# Reading a minibinder's interface through its side chains

The surface this binder covers is built from two short helices and the loops around them, a mix of hydrophobic side chains and charged groups. It belongs to a glyoxalase/bleomycin resistance protein/dioxygenase, and our 79-residue minibinder lays its first two helices across it.

The target sequence: MKKPSGRDRTVRPHKPIRAVIGVLMSLSPFHLAIPVYDLAATRTFYGEVFGLSEGRSSAQWVDFDFYGHQLVIHEHPKTASQESVHSNPVDGHDVPVPHFGIILEWAQWEALAERLKSFGTEFVIEPYIRFKGQVGEQATMFLFDPCGNALEFKAFKDMSQLFAK

The starting binder: MSRREPIERELARPIARQIVRAMRYAAEKGTNDPRPIRYALRMIREFDFSEEDRAAMRAQGEEVRRNRLARAVLAELSK

This is the structural model for those sequences.
């Protein structure tokens, strides 16, 4: 009977620290693909302004580690709504839909707000505090990427309020 | 008469506004981080110009484009 060839290995598998943390918190990573009509410019935006690490890439798409979630920027022709956003910016009264982002720890949100300001970001909604001093007190800010995709970053003063009524 | 606003100036204006905002932030905070300016310069190179605009820019040379960006930044600073 032929003995299977075994691997002579004493090395334990190396797990990324983020994957271990995700398992401990019982949350699976979110996956989101967004359309961009300028892959190079948008790749530079997420990589430099946010400092995100890349995953895989091709001529038509790039994966980013977006706070432990997978964000894919995928090249597509410019749409009519993307043309309107660049030509007629939101005046600050209406929040664009759809939008996406992360609910950050309060200190992380503050650090991101300062980083974005340091890059000269033109916000749709400037960083500010909603419901100050109340239950559900939260920080928010809105911005566009170079292709008109809308991002919102939030934090709750008390994270237990995330799903409060 | 030719246009008052060269194509390169109109295309560079949003980037100039970003540079001015970053410079004002750095002055207010007393910081000297080169990353925001380096990012702005990369965005100029990666900007999606039409082939007509790219042909015009090639005919004018890189130095002319840099001078137009500098003028746009100075104009924003005077506001």
């Amino acid at each position: 009977m032929k003995k299977p060839s075994g691997r002579d290995r004493t090395v334990r598998p190396h797990k990324p620290i983020r994957a271990v943390i995700g398992v401990l918190m019982s949350l699976s990573p979110f996956h989101l693909a967004i359309p961009v009509y300028d892959l190079a410019a948008t790749r530079t935006f997420y990589g430099e302004v946010f400092g995100l690490s890349e995953g895989r890439s091709s001529a038509q798409w790039v994966d980013f580690d977006f706070y432990g979630h997978q964000l894919v920027i995928h090249e597509h022709p410019k749409t009519a709504s993307q043309e309107s956003v660049h030509s007629n910016p939101v005046d600050g009264h209406d929040v664009p839909v759809p939008h996406f982002g992360i609910i950050l720890e309060w200190a992380q949100w503050e650090a991101l707000a300062e980083r974005l300001k340091s890059f000269g970001t033109e916000f749709v909604i400037e960083p500010y505090i909603r419901f100050k001093g109340q239950v559900g007190e939260q920080a928010t800010m809105f911005l566009f990427d170079p292709c008109g995709n809308a991002l919102e970053f939030k934090a709750f003063k008390d994270m237990s309020q995330l799903f409060a009524k | 008469m030719s246009r008052r606003e060269p194509i390169e100036r109109e295309l560079a204006r949003p980037i100039a506004r970003q540079i001015v905002r970053a410079m004002r932030y750095a002055a207010e905070k007393g910081t000297n981080d080169p990353r925001p300016i380096r990012y702005a310069l990369r965005m100029i190179r990666e900007f999606d110009f039409s082939e007509e605009d790219r042909a015009a820019m090639r005919a004018q040379g890189e130095e002319v484009r840099r001078n137009r960006l500098a003028r746009a930044v100075l104009a924003e600073l005077s506001k």

Every structure here is a model, and every gain, loss or tie is a computed estimate with no measurement behind it. Each mutant carries one or two swaps in the binder and is compared with the baseline, the best design up to that point.

## 1. Position 35

If aspartate in place of Arg35 is tested, it should come out far behind the baseline. Arg35, on the binder's second helix, rests against the target's Phe119 and lies near its Arg115. A negative charge looks like the obvious cure for two neighbouring positives, yet the mutant cannot be placed on the target with any confidence. Arginine also has a long hydrocarbon stem, and its contact with the ring may matter more than the repulsion.

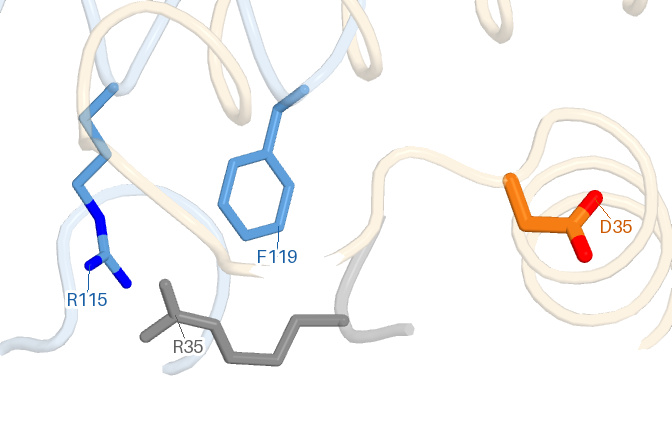
Aspartate (orange) in place of Arg35 (gray), overlaid on the baseline's pose, with the target's Arg115 and Phe119 in blue. Only one of the repeated predictions is pictured each time, with dashes for its possible hydrogen bonds; the description keeps to bonds found in a majority of the models.

## 2. Positions 35 and 39

With glutamine in place of Arg35 and isoleucine in place of Tyr39, the complex is likely much looser than the baseline's. Tyr39 spans five target residues: Thr44, Phe45, Glu48, Val49 and Phe119. The smaller isoleucine reaches only Glu48 and Phe119, while the glutamine just grazes Phe119. Both swaps thin the packing around the same ring, so we cannot apportion the loss between them.

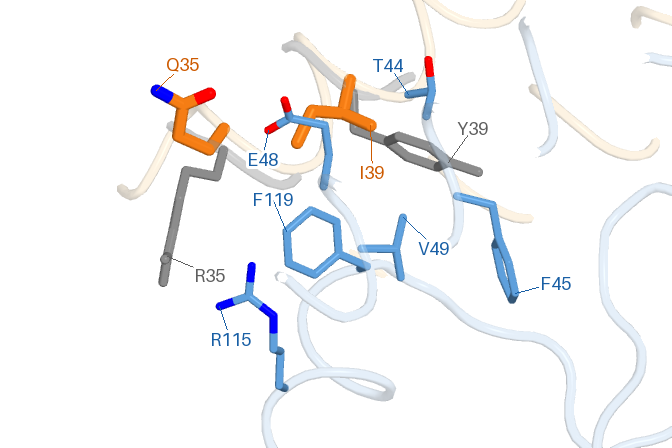
Glutamine at 35 and isoleucine at 39, with the target's Thr44, Phe45, Glu48, Val49, Arg115 and Phe119.

## 3. Position 46

What valine in place of Glu46 does to predicted binding is strengthen it. The glutamate, late in the second helix, hydrogen-bonds to the target's Thr44; valine gives up that bond and leans on the target's Ala40. A small hydrophobic group may suit this edge better than a carboxylate, which is costly to pull out of water. A few packing contacts vanish elsewhere, though, so the explanation is tentative. Val46 joins the baseline.

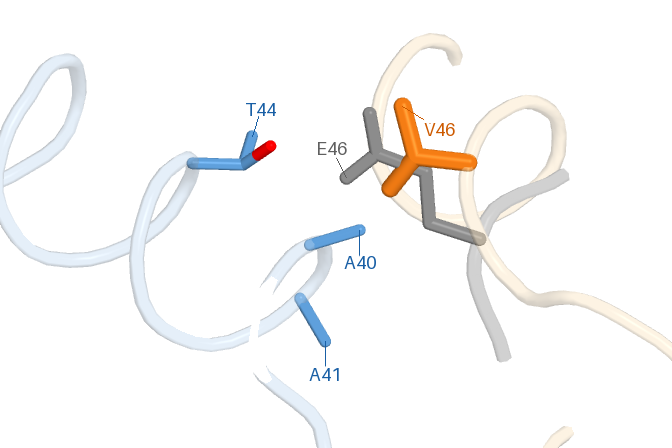
Valine in place of Glu46, beside the target's Ala40, Ala41 and Thr44.

## 4. Position 42

Introducing histidine in place of Arg42 keeps predicted affinity about where it is. From the second helix, the arginine forms a salt bridge with the target's Glu48. Histidine hydrogen-bonds to the same glutamate and touches the target's Thr44, which apparently serves as well. The baseline keeps arginine.

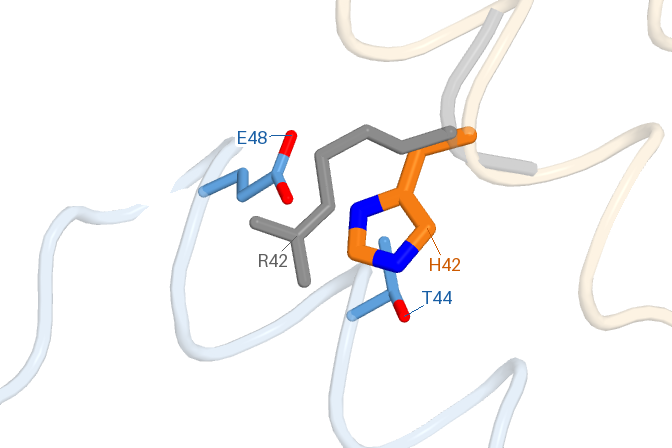
Histidine in place of Arg42, with the target's Thr44 and Glu48.

## 5. Position 35

The computed effect of proline in place of Arg35 is strongly negative. The repulsion from the target's Arg115 goes, but proline makes no lasting contact, and the binder's Pro36 loses its hold on the target's Ser118. Proline may also constrain the backbone awkwardly. Aspartate, glutamine and proline are all shorter than arginine, which suggests that reaching the target's Phe119 is what counts, although glutamine never appears alone.

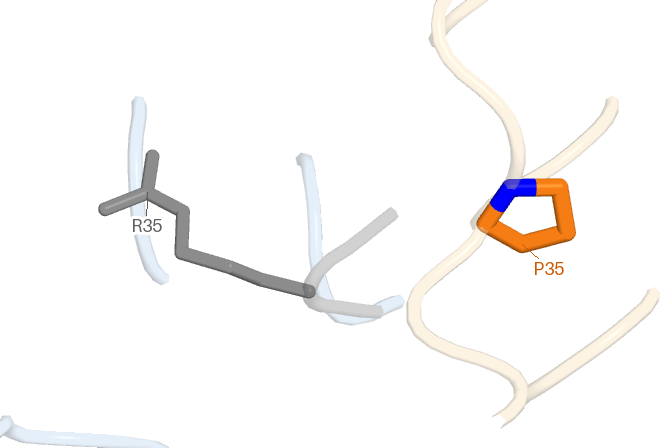
Proline in place of Arg35, with the old binder overlaid on the new pose and no target residue near enough to draw.

## 6. Position 42

When asparagine goes in place of Arg42, modelled binding is essentially unchanged. The salt bridge and packing with the target's Glu48 give way to a hydrogen bond. Taken with histidine, this suggests that Glu48 is content with a polar partner, charged or not. Arg42 stays.

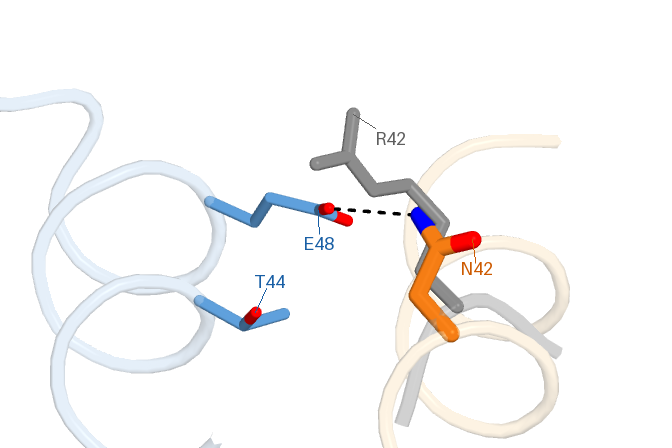
Asparagine in place of Arg42, with the target's Thr44 and Glu48.

## 7. Position 21

If tyrosine in place of Arg21 is tested, it should finish level with the baseline. Arg21, on the first helix, lies along the target's Gly120 and Glu122 and forms a salt bridge with the latter. Tyrosine covers both residues without the charge, so covering this loop may be enough. The swap is not kept.

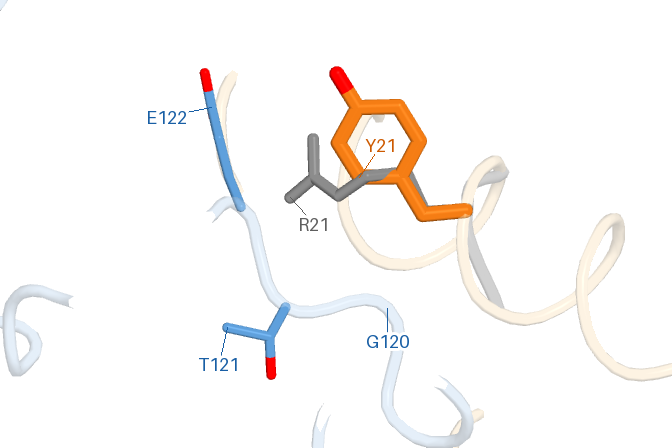
Tyrosine in place of Arg21, over the target's Gly120, Thr121 and Glu122.

## 8. Positions 31 and 66

With serine in place of Thr31 and glycine in place of Arg66, the complex is likely tighter than the baseline's. Both positions sit in binder loops, and neither holds a contact with the target before or after, so direct contacts do not explain the gain.

The changes appear elsewhere. The binder's Glu10 forms a salt bridge with the target's Lys78, and its Leu11 settles against the target's Tyr37 and Asp38. Meanwhile the binder's Tyr39, Met43 and Val46 each lose a contact. The new loops may let the binder sit a little differently, but neither swap can be credited alone. Both enter the baseline.

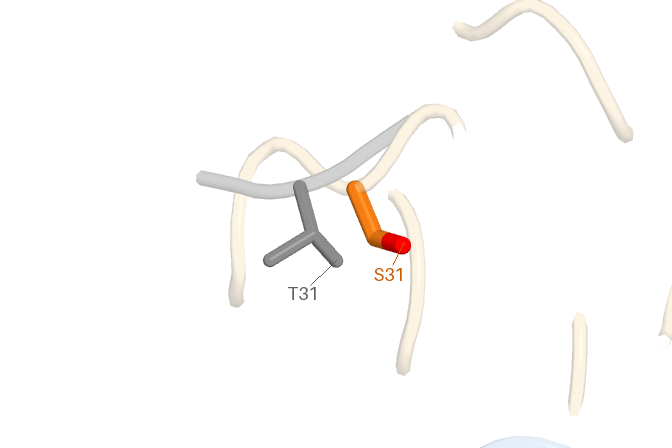
Serine in place of Thr31, with no target residue near enough to draw.

## 9. Position 18

Valine in place of Gln18 is expected to leave binding as it is. The glutamine, on the first helix, hydrogen-bonds to the backbone of the target's Phe119 and touches its Gly120. Valine keeps only the Gly120 contact, while the binder's Pro14, Arg17 and Arg21 pick up new ones. Either the hydrogen bond is worth little or those gains offset it. Gln18 remains.

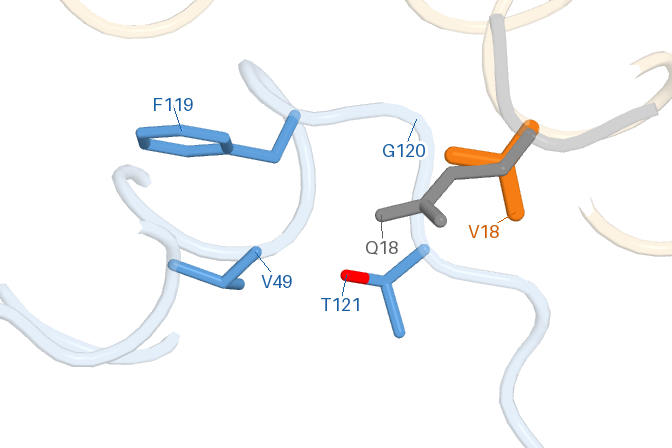
Valine in place of Gln18, near the target's Val49, Phe119, Gly120 and Thr121.

## 10. Position 43

Introducing tyrosine in place of Met43 sharply lowers predicted affinity. The methionine, on the second helix, rests on the target's Thr44, whereas tyrosine meets its Ala41 and Pro146. Locally that looks like a fair trade, but the binder's Glu10 and Leu11 lose the contacts gained in mutant 8. A rigid ring in the space of a flexible chain may prop that end of the binder away from the target.

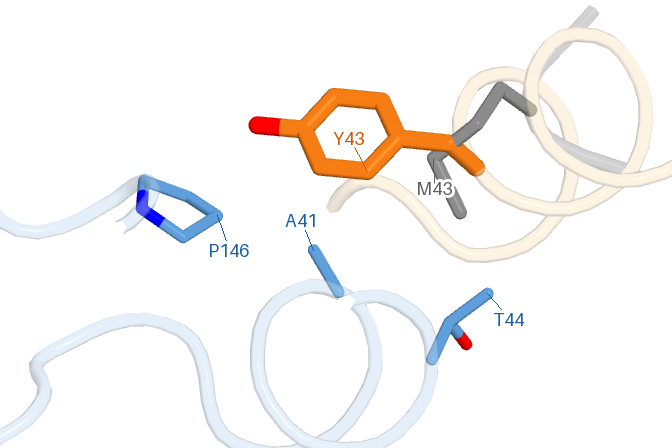
Tyrosine in place of Met43, with the target's Ala41, Thr44 and Pro146.

## 11. Positions 18 and 22

The computed effect of asparagine in place of Gln18, together with glycine in place of Ala22, is neutral. Like valine, asparagine keeps the contact with the target's Gly120 and drops the backbone hydrogen bond. One turn along the helix, Ala22 sits against the target's Phe119, and glycine only brushes that stretch. This face seems to tolerate trimming, but neither swap is carried forward.

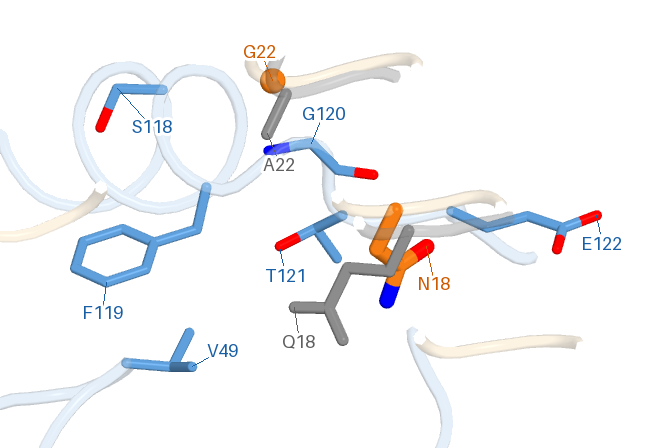
Asparagine at 18 and glycine at 22, facing the target's Val49 and its stretch from Ser118 to Glu122.

## 12. Position 25

When phenylalanine goes in place of Tyr25, modelled binding hardly moves. Removing the hydroxyl from this first-helix residue costs a hydrogen bond to the target's Glu114, but the ring still lies on its Lys117 and Ser118. The bond seems to add little, perhaps because water can satisfy the glutamate just as well. The baseline keeps tyrosine.

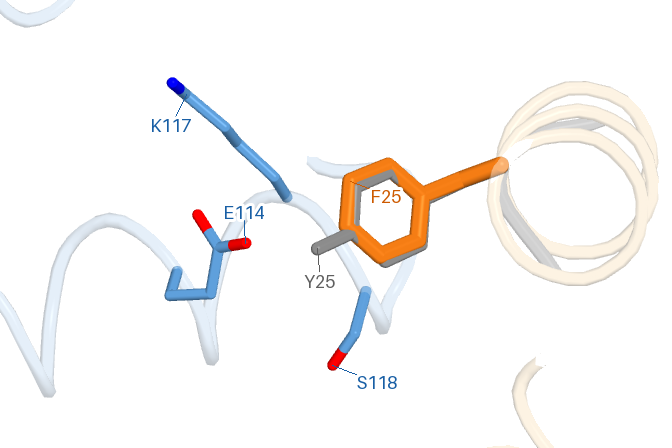
Phenylalanine in place of Tyr25, with the target's Glu114, Lys117 and Ser118.

## 13. Positions 21 and 22

If aspartate in place of Arg21 and leucine in place of Ala22 are tested together, the mutant should fall far behind the baseline. No reliable binding arrangement emerges, so we can only reason from the old contacts. Aspartate would bring a negative charge towards the target's Glu122, which accepts both arginine and neutral tyrosine. Leucine would add bulk where alanine already meets the target's Phe119. Either could be responsible, or both.

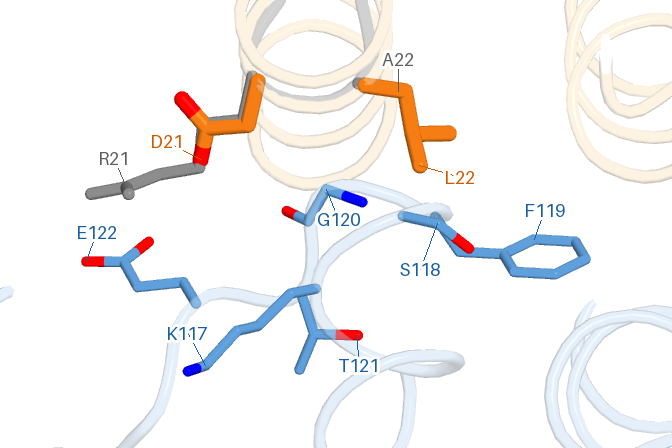
Aspartate at 21 and leucine at 22, overlaid on the baseline's pose beside the target's Lys117 through Glu122.

## 14. Position 14

With phenylalanine in place of Pro14, the complex is likely tighter than the baseline's. The proline, on the first helix, has no lasting contact with the target. Phenylalanine reaches the target's Phe144, Asp145 and Pro146, and the binder's Ile15 joins it on Pro146. The salt bridge to the target's Lys78 also passes from the binder's Glu10 to Glu8.

Aromatic rings sit well against proline, and covering this patch plausibly explains the gain. Removing a proline may steady the helix too. Phe14 joins the baseline.

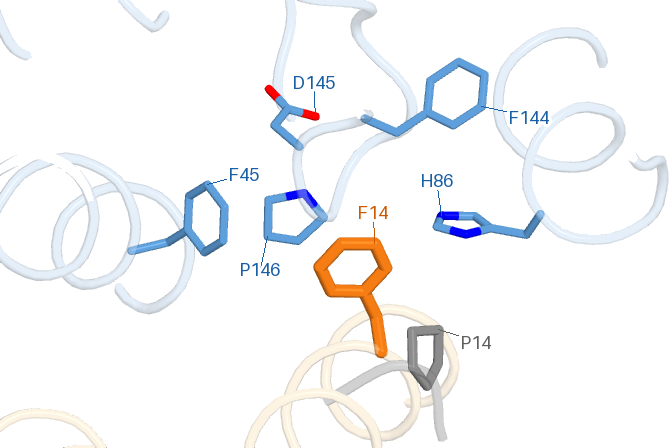
Phenylalanine in place of Pro14, with the target's Phe45, His86, Phe144, Asp145 and Pro146.

## 15. Position 14

Tryptophan in place of Phe14 is expected to leave binding much as it is. The larger ring keeps the target's Asp145 and Pro146, trades Phe144 for Phe45 and His86, and hydrogen-bonds to that histidine. However, the binder's Ile15 and Tyr39 each lose a contact, so the gains and losses may cancel. Phe14 stays.

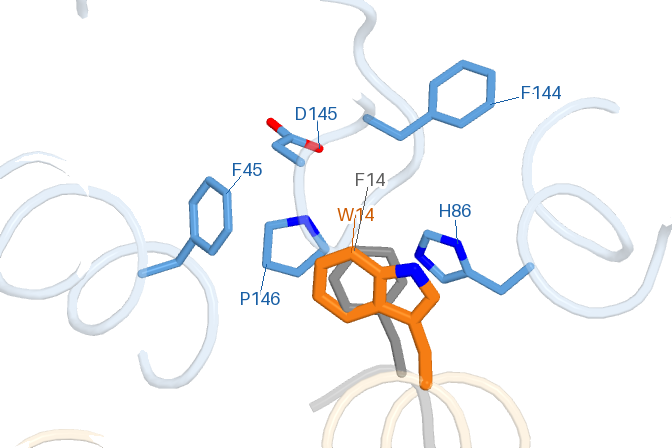
Tryptophan in place of Phe14, with the target's Phe45, His86, Phe144, Asp145 and Pro146.

## 16. Positions 8 and 25

Introducing valine in place of Glu8 and lysine in place of Tyr25 greatly lowers predicted affinity, and the mutant has no dependable placement on the target. Glu8, in the binder's opening loop, touches the target's Tyr37, makes a backbone hydrogen bond with Asp38 and pairs with Lys78. Valine cannot form that salt bridge. Lysine at 25 removes the ring that phenylalanine preserves and puts a positive charge near the target's Lys117. Both are plausible costs, and this mutant cannot separate them.

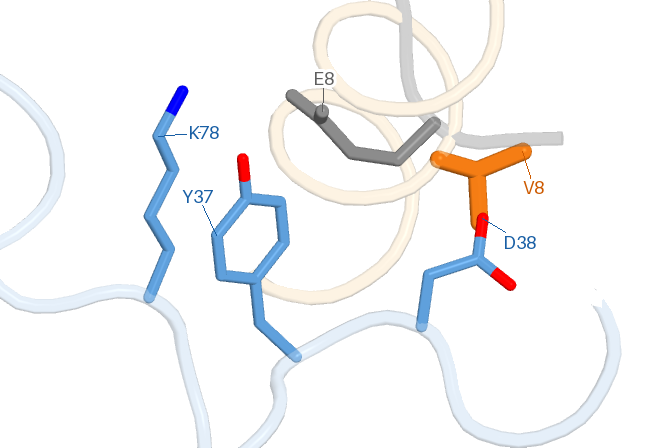
Valine in place of Glu8, overlaid on the baseline's pose with the target's Tyr37, Asp38 and Lys78.

## The resulting design

The best design is mutant 14, carrying Phe14, Ser31, Val46 and Gly66. It is predicted to bind far better than the starting binder, and its interface is modelled with confidence.

Its sequence: MSRREPIERELARFIARQIVRAMRYAAEKGSNDPRPIRYALRMIRVFDFSEEDRAAMRAQGEEVRGNRLARAVLAELSK

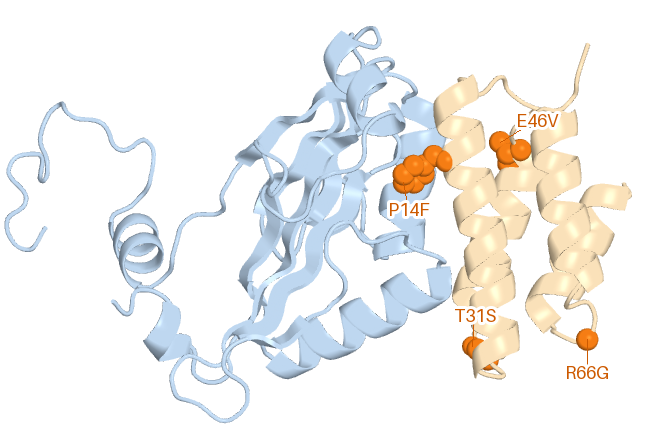
The final complex, with the target in pale blue, the binder in pale orange and the side chains that differ from the start as orange spheres.

## What this target wants

The predictions favor a binder that covers two patches. Around the target's Phe119, they favor a long arginine at binder position 35, despite the nearby like charge. Tyr39, a small residue at 22 and an aromatic ring at 25 are also worth keeping, though the evidence against changing them comes from paired swaps. Around the target's Pro146, they favor phenylalanine or tryptophan at binder position 14, with Leu11 and Ile15 alongside and Glu8 reaching the target's Lys78.

Between the patches, flexible methionine is favored over tyrosine at binder position 43. Valine is favored over glutamate at 46, although its contact does not persist in the final model. Ser31 and Gly66 help as a pair, apparently indirectly. The hydrogen bonds and salt bridges at binder positions 18, 21, 25 and 42 look negotiable, provided the replacement still touches the target.

The swaps to avoid are short side chains at 35 and a bulky ring at 43. With less certainty about the individual culprits, the predictions also count against shrinking 39, an acid at 21, bulk at 22, lysine at 25 and losing the acid at 8.